# Fitting an antibody to an arginine-bearing surface of MqsR

An arginine on a helix of MqsR, the bacterial motility quorum-sensing regulator, met both chains of the starting antibody Fv in this study. All structures and binding outcomes here are computational predictions, and none was measured.

Target sequence: MTEKRKPTYDIDAVKAVFSTVEKLNVTGSALRGAASLGFGRNEIVATIQTIERRHFYKSMTSFADHRVWQDVYHVPSEQGALYVKFTADAVTEFLLLSFKEKGDD

Starting design: VH: EVKLQESGGGLVQPGGSMKLSCVASGFTFSDYDMSWVRQSPEKGLEWVAEIQLGGKNPATHYAESVKGKFIISRDDSKSRLYLQMNSLRAEDTGIYYCVLEYFSPGFFDYWGQGTSVTVSS VL: DIQLTQSPAFMAASPGEKVTITCSVSSSSKYSSIHWYQQKSETSPKPWIYGTSKLASGVPVRFSGSGSGTSYSLTISSMEAEDAATYYCQQGFDGLPTFGGGTKLEIK

A model of the two together, with the target as the first chain:
């Protein structure tokens, strides 16, 4: 099983960590996705603060390591529905992996 | 099992054009970003372009060396990735790989076998 | 762009020797990490080490990765003939993905 329909991480804990630009831990891929939408770090933080449990899409893992999970949310925004993905990290608590336009259903 | 298979390479004259294709299977193609990486003896491995997941206008990004010459695209209904290469020059010669960042952030977990492109007069 | 410099460019080792290959990064962030690929003649690069220290599937335990900041390494605790290959480091967290120039490792 590489996907499940329940969040792995508490969204309120994620929002607390990603509460300011200074605390935003983000990959280059997520920054590029955000930049393509006209979003900088301030807009990413603001968007993350709007996430609710009802936006949850899936949690995913790999065949190689079922102990590491990534949560995906479909988040409404002025630029349309977004694909927002993050994971746990031992150093930064949480890491934003994706911030981009959601694909078609 | 994830599989990536490139095609479309060959010999082309300087100034010419060529379109590479990569067929993907074993994963939900539309949920993933895809990239092309090339390799030559002089420059080694070089990331070329990415196309992110997305609806009708997925984000694309290019290495400076190919910006304005190459166009990356995808057809999610066919699970295919493409690279249109225009205004080809000798320095574009190399093996072109279709690559996937599947799970591990910033890491290309899966590589195709590569397709060879030779730009020679 | 983040530049990666591998050292040495070429190396030979006898069976049983400890091998260390280094990758220097032009600048780093608090979340920097380095990936490694192994490539043998006539084949595509193979995933080898990811997230600085995690072994890809099927990689022998004699391989390890370490490092932080601007300095990273791949180590083979005891060289074997099958380890002769070219090794590339790569970063993909900061800016656009970039690769090191490679280290060609041969068996003596």
């Amino acid at each position: 099983m590489t996907e499940k329909r329940k969040p792995t991480y508490d969204i309120d804990a994620v929002k607390a960590v990603f509460s300011t630009v200074e605390k935003l831990n983000v990959t280059g891929s997520a920054l590029r996705g955000a930049a393509s939408l006209g979003f900088g770090r301030n807009e990413i933080v603001a968007t993350i603060q709007t996430i609710e449990r009802r936006h949850f899409y899936k949690s995913m893992t790999s065949f190689a390591d079922h102990r590491v999970w990534q949560d995906v949310y479909h988040v409404p925004s002025e630029q349309g529905a977004l694909y927002v993905k993050f994971t746990a990290d031992a150093v930064t608590e949480f890491l934003l992996l994706s911030f981009k336009e959601k694909g078609d259903d | 099992e994830v599989k990536l298979q490139e095609s479309g390479g060959g010999l082309v004259q300087p100034g010419g054009s060529m379109k590479l294709s990569c067929v993907a299977s074993g994963f939900t193609f539309s949920d993933y970003d895809m990239s092309w990486v090339r390799q030559s003896p002089e420059k080694g491995l070089e990331w070329v372009a990415e196309i992110q997941l997305g609806g009708k206008n997925p984000a694309t990004h290019y290495a400076e060396s190919v910006k304005g010459k190459f166009i990356i695209s995808r057809d999610d209904s066919k699970s295919r990735l493409y690279l249109q290469m225009n205004s080809l020059r000798a320095e574009d010669t190399g093996i072109y790989y279709c690559v996937l960042e599947y799970f591990s952030p910033g890491f290309f977990d899966y590589w195709g076998q590569g397709t060879s492109v030779t730009v020679s007069s | 762009d983040i530049q990666l410099t591998q050292s040495p460019a070429f190396m030979a080792a006898s069976p049983g020797e400890k091998v260390t290959i280094t990758c220097s990064v032009s600048s780093s962030s608090k979340y920097s990490s380095i990936h490694w690929y192994q490539q043998k003649s006539e084949t595509s690069p193979k995933p080898w080490i990811y997230g600085t220290s995690k072994l890809a599937s099927g990689v022998p335990v004699r391989f390890s990765g370490s490092g932080s900041g601007t300095s990273y390494s791949l180590t083979i605790s005891s060289m074997e003939a099958e380890d002769a290959a070219t090794y590339y480091c790569q970063q993909g967290f900061d800016g656009l993905p970039t690769f090191g120039g490679g280290t060609k490792l041969e068996i003596k």

Antibody residues are marked VH or VL and numbered sequentially along each chain; unmarked residues belong to MqsR. The arginine, Arg32, formed a salt bridge with VH Glu50, lay against VH His61 and VL Leu96, and hydrogen-bonded to the backbone of VL Gly95. Each variant was built from the best design so far and compared with it.

## VH Asp31Glu and Tyr32Asp, with VH Lys56Asn

In CDR-H1, VH Asp31 formed a salt bridge with Lys58 and VH Tyr32 rested on Met60. VH Lys56, in CDR-H2, grazed Glu101.

The variant ranked far worse and was dropped. It had no reliable pose, though a carboxylate would plausibly be a poor neighbour for nonpolar Met60.

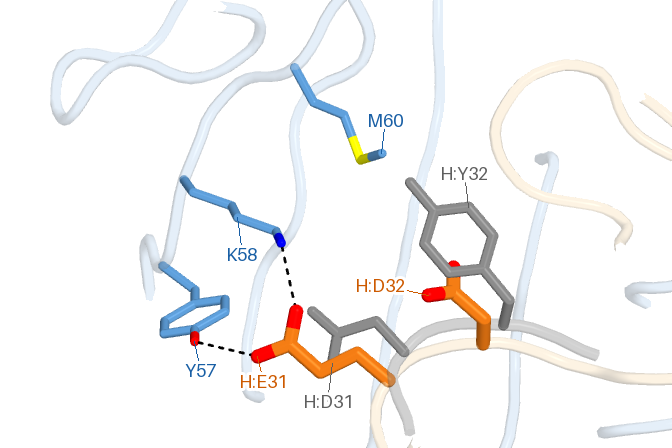
VH Asp31Glu and Tyr32Asp near Lys58 and Met60, with old side chains gray, new ones orange and target residues blue. The close-ups each come from a single predicted structure, whose polar contacts are dashed; a bond that most other predictions lack is treated as absent in the text.

## VH Phe103Met with VL Pro97Lys

VH Phe103, in CDR-H3, nestled among Met60, Thr61, Ser62, Val68 and Gln70, and its backbone hydrogen-bonded to Gln70. VL Pro97 made no lasting contact.

The predicted effect was strongly negative, and the complex could not be modelled confidently. Flexible methionine may replace a flat ring poorly, or losing proline may have loosened CDR-L3.

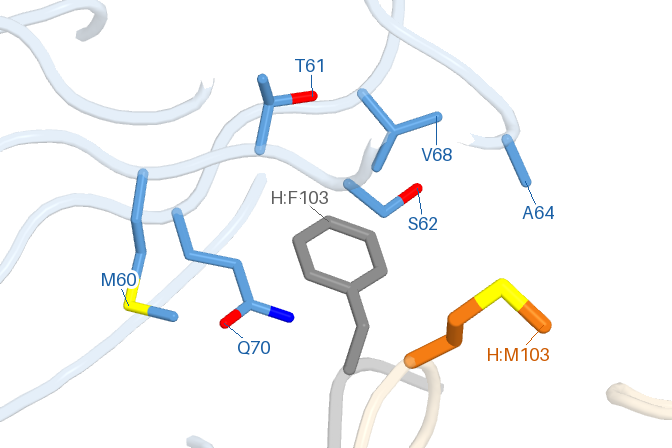
VH Phe103Met, overlaid on the earlier pose, with Met60, Val68 and Gln70.

## VH Tyr32Phe and Gln52Phe

VH Tyr32 touched Met60. VH Gln52, in CDR-H2, hydrogen-bonded to the Ser29 backbone and leaned on Lys100.

This pair ranked far better and became the best design so far. VH Phe52 lay against Gly33 and Lys100, while VH Phe32 had no steady partner, and a hydrogen bond from VL Lys30 to Asn25 disappeared. Glycine leaves a helix face open and lysine has a long nonpolar stem, so a ring probably suited this spot, although neither substitution was tested alone.

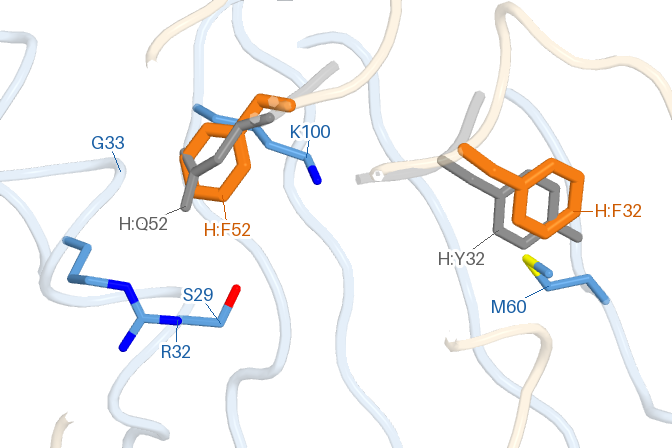
VH Gln52Phe and Tyr32Phe with Ser29, Gly33, Met60 and Lys100.

## VH Phe52Leu and Phe103Tyr, with VL Leu96Phe

VH Phe52 covered Gly33 and Lys100, VH Phe103 sat by Val68 and Gln70, and VL Leu96, in CDR-L3, flanked Arg32.

Together the substitutions were expected to hurt badly, and no trustworthy pose emerged. Leucine lacks a flat face and tyrosine adds a hydroxyl needing room and a partner; either could have mattered.

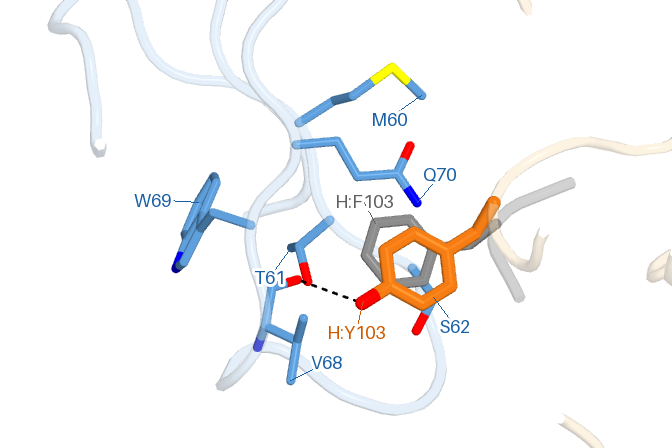
VH Phe103Tyr beside Met60, Val68 and Gln70.

## VH Tyr102Asn with VL Tyr31Phe

VH Tyr102, in CDR-H3, touched Phe63. VL Tyr31, in CDR-L1, contacted Asn25, Val26, Thr92 and Leu95 and hydrogen-bonded to the Val26 backbone.

The variant ranked worse, and its pose shifted. VH Asn102 kept Phe63 and gained hydrogen bonds to Thr61, Gln70 and Lys85, while VL Phe31 met Leu24, Asn25 and Thr92. However, VH Phe103 lost Thr61 and its Gln70 hydrogen bond, and VH Pro105 left Leu97. The new bonds apparently did not repay that disruption.

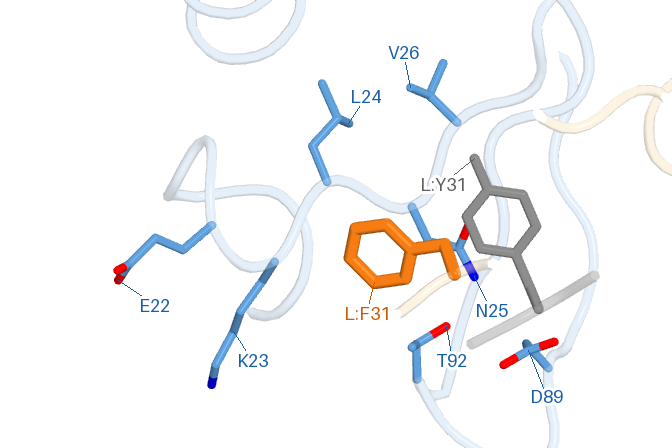
VL Tyr31Phe near Leu24, Asn25, Val26 and Thr92.

## VH Tyr102Phe and Phe103Ile

These neighbours lay against Phe63 and the patch around Val68, respectively.

Changing both had a large negative predicted effect and left the binding mode unresolved. Branched isoleucine may fit poorly where the VH Phe103 ring had been.

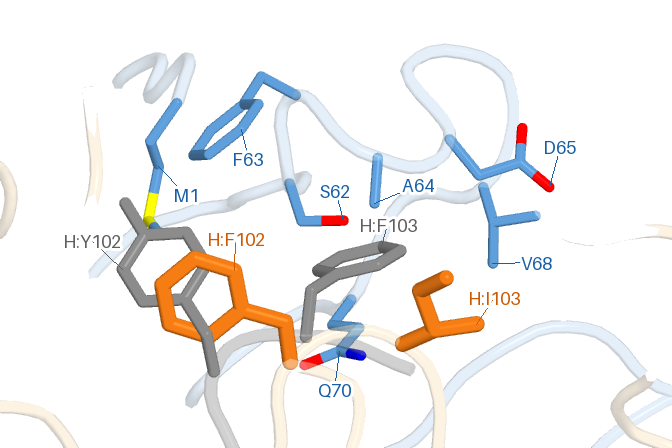
VH Phe103Ile and Tyr102Phe with Phe63, Val68 and Gln70.

## VH Asp31Asn and Tyr110Gly

VH Asp31 now only brushed Lys58, and VH Tyr110, at the base of CDR-H3, had no persistent contact.

The pair ranked much worse, with no dependable pose. Such sparse contacts do not explain this, though glycine may have removed support for the loop.

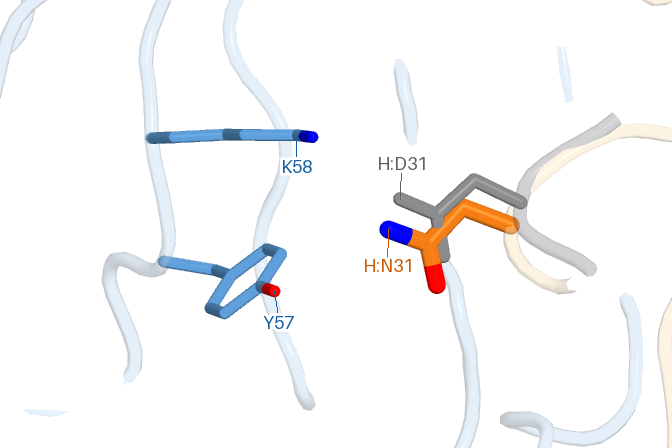
VH Asp31Asn near Tyr57 and Lys58.

## VH Tyr102Glu with VL Phe93Leu

VH Tyr102 rested on Phe63, and VL Phe93, in CDR-L3, shared a backbone-to-backbone hydrogen bond with Gly28.

These substitutions were expected to help and were carried forward. VH Glu102 touched Ser62 and Phe63 and hydrogen-bonded to the Phe63 backbone, perhaps because a carboxylate can accept a bond from an exposed loop amide. VL Leu93 kept the Gly28 bond, which needs no particular side chain. Their separate contributions remained unknown.

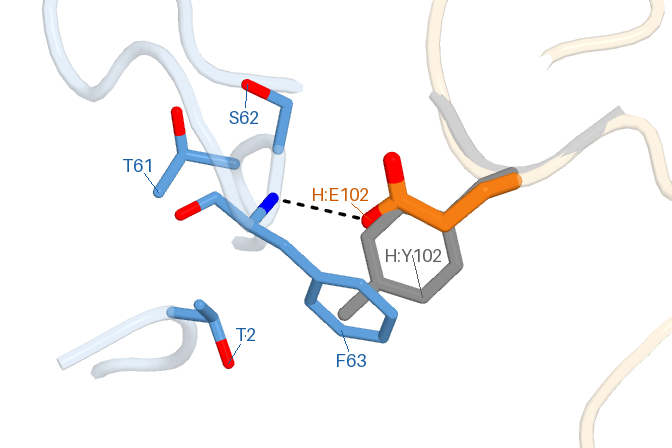
VH Tyr102Glu alongside Ser62 and Phe63.

## VH Asp33Glu and Phe103Leu, with VL Leu93Phe

VH Asp33, in CDR-H1, formed a salt bridge with Lys100. VH Phe103 contacted Thr61, Ser62, Val68 and Gln70, and VL Leu93 bonded to Gly28.

The predicted effect was heavily negative, and the pose was uncertain. Earlier designs had accommodated VL Phe93, so suspicion fell on the lengthened acid or the missing VH ring.

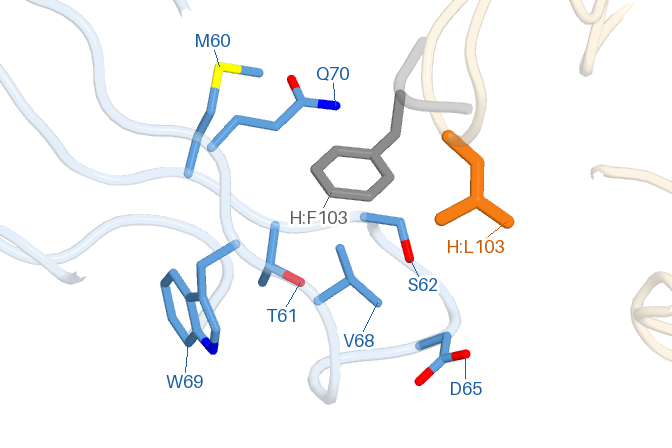
VH Phe103Leu, superimposed on the earlier pose, with Thr61, Val68 and Gln70.

## VL Tyr31Pro and Leu96Phe

VL Tyr31 touched Asn25 and Leu95 and bonded to the Val26 backbone. VL Leu96 lay against Arg32.

The ranking was essentially unchanged, and the variant was not adopted. VL Pro31 made no steady contact, VL Lys30 lost Thr92, and VL Phe96 stayed against Arg32. Either the tyrosine contributed little or the new ring, which can lie along an arginine, offset its loss.

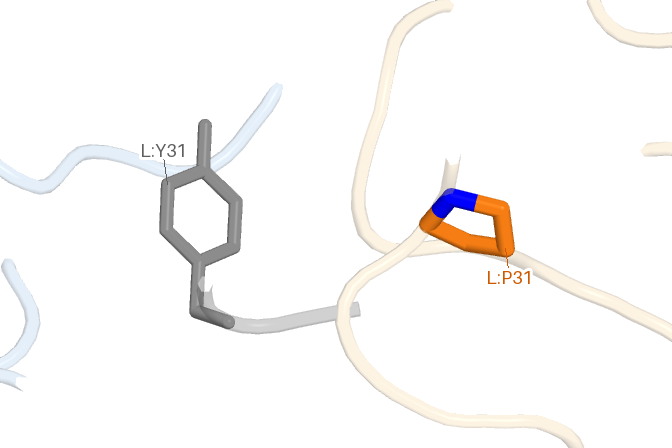
VL Tyr31Pro, with the old binder laid onto the new pose and no target residue close enough to draw.

## VH Glu50Val and Tyr110Leu

VH Glu50, in CDR-H2, held the salt bridge to Arg32, and VH Tyr110 now reached Phe63.

This combination was expected to hurt greatly. Neither new residue engaged the target, and the pose moved: VH His61 left Arg32 and VH Phe52 left Lys100, while CDR-H1 picked up Tyr83 and Met60. Removing the arginine's charge partner was the likeliest cause.

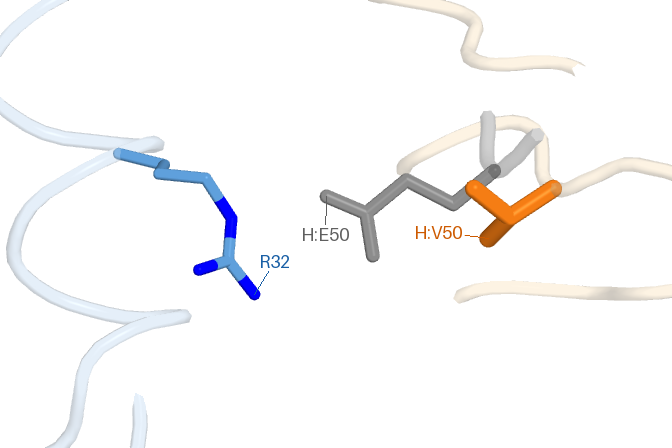
VH Glu50Val next to Arg32.

## VH Phe52Ile and Asn57Arg, with VL Tyr50Ala

VH Phe52 spanned Gly33 and Lys100. VH Asn57 skimmed Glu101, and framework residue VL Tyr50 skimmed Asp65.

The variant ranked far worse and could not be placed confidently. Isoleucine may cover the glycine poorly, though the other changes could have contributed.

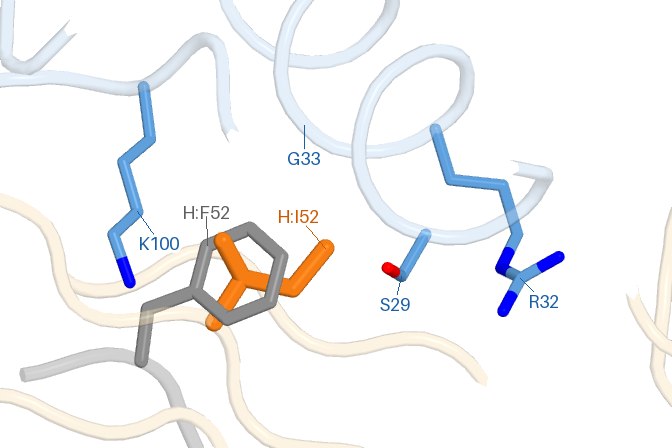
VH Phe52Ile with Gly33 and Lys100.

## VH Phe27Val and Lys56Pro

VH Phe27, in CDR-H1, touched Phe63, while VH Lys56 made only glancing contact with Asp104.

A sharply negative effect was predicted, without a credible pose. Shrinking a ring and introducing proline could each reshape a loop, so the damage may have been internal to the antibody.

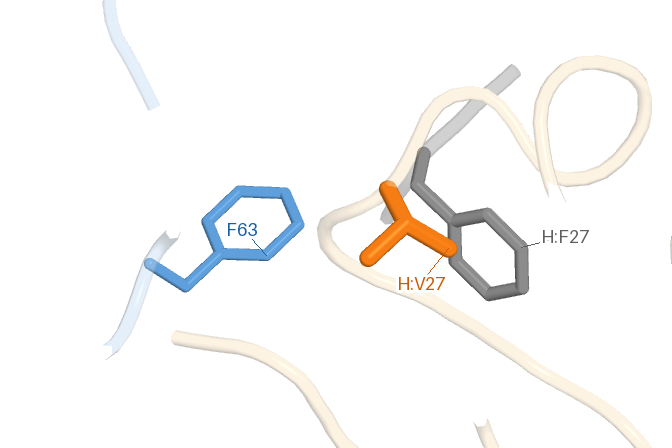
VH Phe27Val near Phe63.

## VL Tyr31Gln and Leu96Asp

VL Tyr31 contacted Asn25, Val26 and Leu95, and VL Leu96 bordered Arg32.

The pair ranked much worse and gave no settled pose. Since VL Tyr31 had been replaced before without a net penalty, aspartate was the stronger suspect. It removed nonpolar cover from an arginine already paired with VH Glu50.

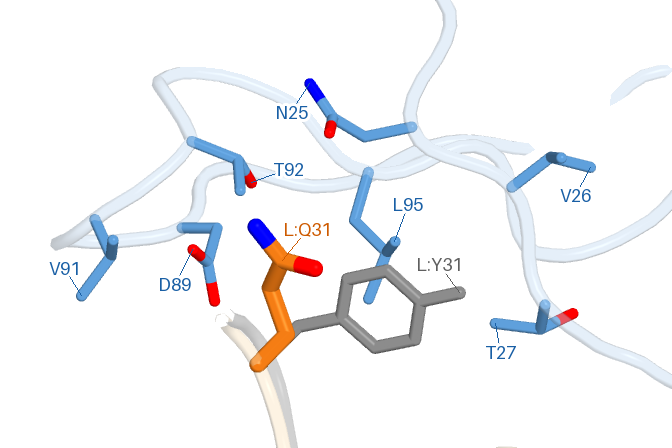
VL Tyr31Gln, overlaid on the earlier pose, with Asn25, Val26 and Leu95.

## VH Phe52Asn and Leu53Ala, with VL Tyr50Asn

VH Phe52 and VH Leu53 both pressed against Lys100, also reaching Gly33 and Tyr83, respectively. VL Tyr50 lightly touched Asp65.

These changes were expected to hurt severely. The pose was unreliable, but smaller side chains would presumably leave the lysine's stem uncovered.

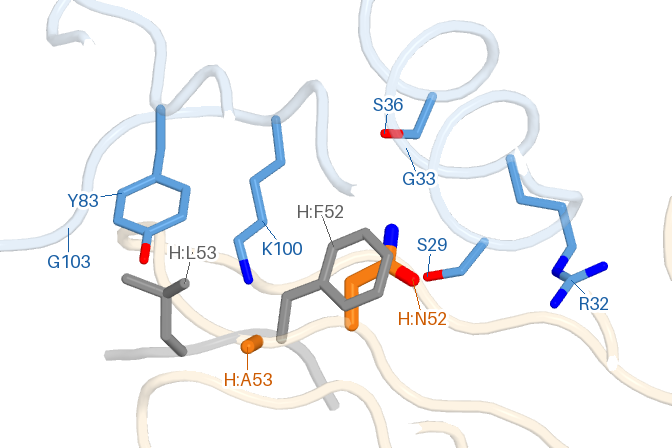
VH Leu53Ala and Phe52Asn with Gly33, Tyr83 and Lys100.

## VH Phe103Gln with VL Tyr31Met and Gly95Ser

VH Phe103 occupied its patch by Val68 and Gln70, VL Tyr31 lay by Asn25, Val26 and Leu95, and the VL Gly95 backbone bonded to Arg32.

The variant ranked far worse. VH Gln103 hydrogen-bonded to the Ser62 and Val68 backbones and kept the Gln70 bond, but retained packing only with Ser62. VL Met31 still touched Asn25 and Leu95, whereas VL Ser95 lost the Arg32 bond. The added polar contacts seemingly could not make up for these losses.

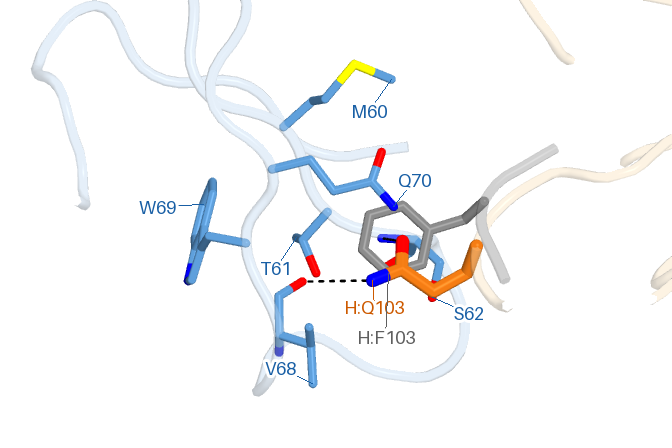
VH Phe103Gln among Ser62, Val68 and Gln70.

## VH Ser104Asn with VL Ser29Val and Ser32Asn

None of these serines, in CDR-H3 and CDR-L1, had a stable target contact.

The predicted effect was positive, and all three substitutions were kept. The new residues also stayed clear of the target, but their neighbours changed partners. VH Phe103 gained Met1, VL Lys30 traded Thr92 for Val26, and VL Tyr31 gained Thr87 while losing its Val26 hydrogen bond. An unfavourable approach between VH Asp31 and Glu3 also vanished. The benefit was probably indirect, through loop positioning.

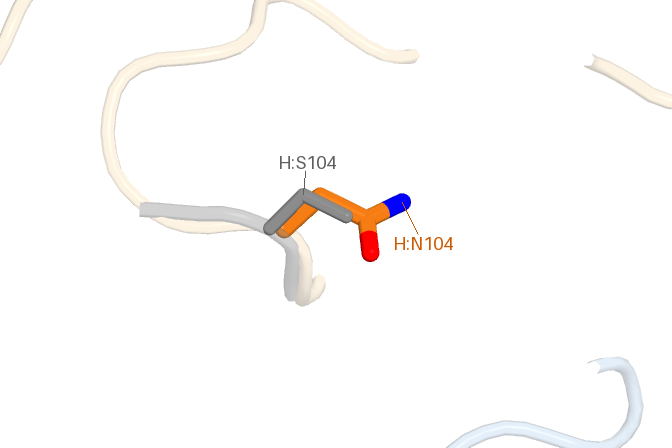
VH Ser104Asn, with no target residue near enough to be shown.

## VH Glu102Val with VL Leu96Arg

VH Glu102 now rested on Met1, and VL Leu96 on Arg32.

This variant ranked far worse and was discarded. VH Val102 only grazed Met1 and Met60, and VL Arg96 scarcely reached Arg32. VH Phe103 lost its packing with Gln70, and VL Lys30 left Val26. Repulsion between the arginines was a plausible cause, though valine may have shared the blame.

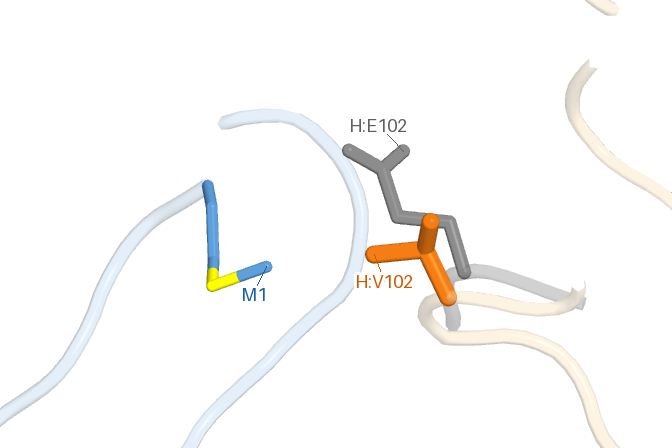
VH Glu102Val beside Met1.

## The resulting design

The best design overall carried VH Tyr32Phe, Gln52Phe, Tyr102Glu and Ser104Asn, with VL Ser29Val, Ser32Asn and Phe93Leu. It ranked far better than the start, and its interface was predicted with confidence.

Final sequence: VH: EVKLQESGGGLVQPGGSMKLSCVASGFTFSDFDMSWVRQSPEKGLEWVAEIFLGGKNPATHYAESVKGKFIISRDDSKSRLYLQMNSLRAEDTGIYYCVLEEFNPGFFDYWGQGTSVTVSS VL: DIQLTQSPAFMAASPGEKVTITCSVSSSVKYNSIHWYQQKSETSPKPWIYGTSKLASGVPVRFSGSGSGTSYSLTISSMEAEDAATYYCQQGLDGLPTFGGGTKLEIK

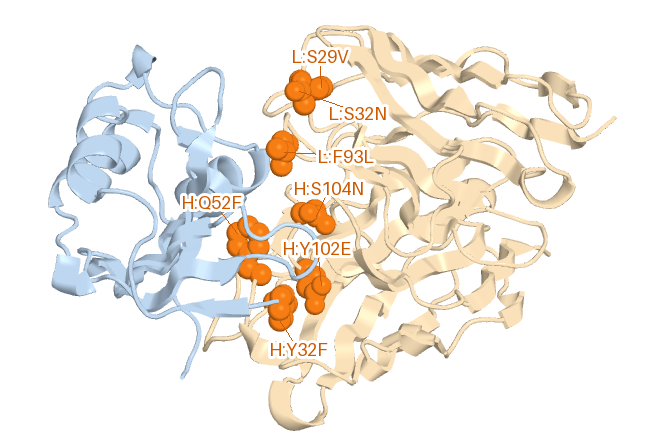
The final complex, with the target pale blue, the binder pale orange and side chains differing from the start as orange spheres.

## What MqsR wants from a binder

Because substitutions always came in groups, these preferences are inferences. Around Arg32, the predictions favor an acid at VH 50, histidine at VH 61 (which also bonded to Ser36), glycine at VL 95, and leucine or possibly phenylalanine at VL 96. Around Lys100, they favor aspartate at VH 33 for the charge, with VH Phe52 and VH Leu53 covering the stem and adjacent Gly33 and Tyr83.

The patch formed by Met60, Thr61, Ser62, Val68 and Gln70 appears to want phenylalanine at VH 103, since every variant replacing it ranked far worse. Glutamate suited VH 102 in the modelled designs, VL 93 bound Gly28 through its backbone, and VL 31 looked more forgiving.

The predictions argue against either charge at VL 96, non-aromatic replacements at VH 52, and trading established packing for extra hydrogen bonds. They also favor care with residues that hardly touch MqsR, since changes there accompanied both gains and large losses.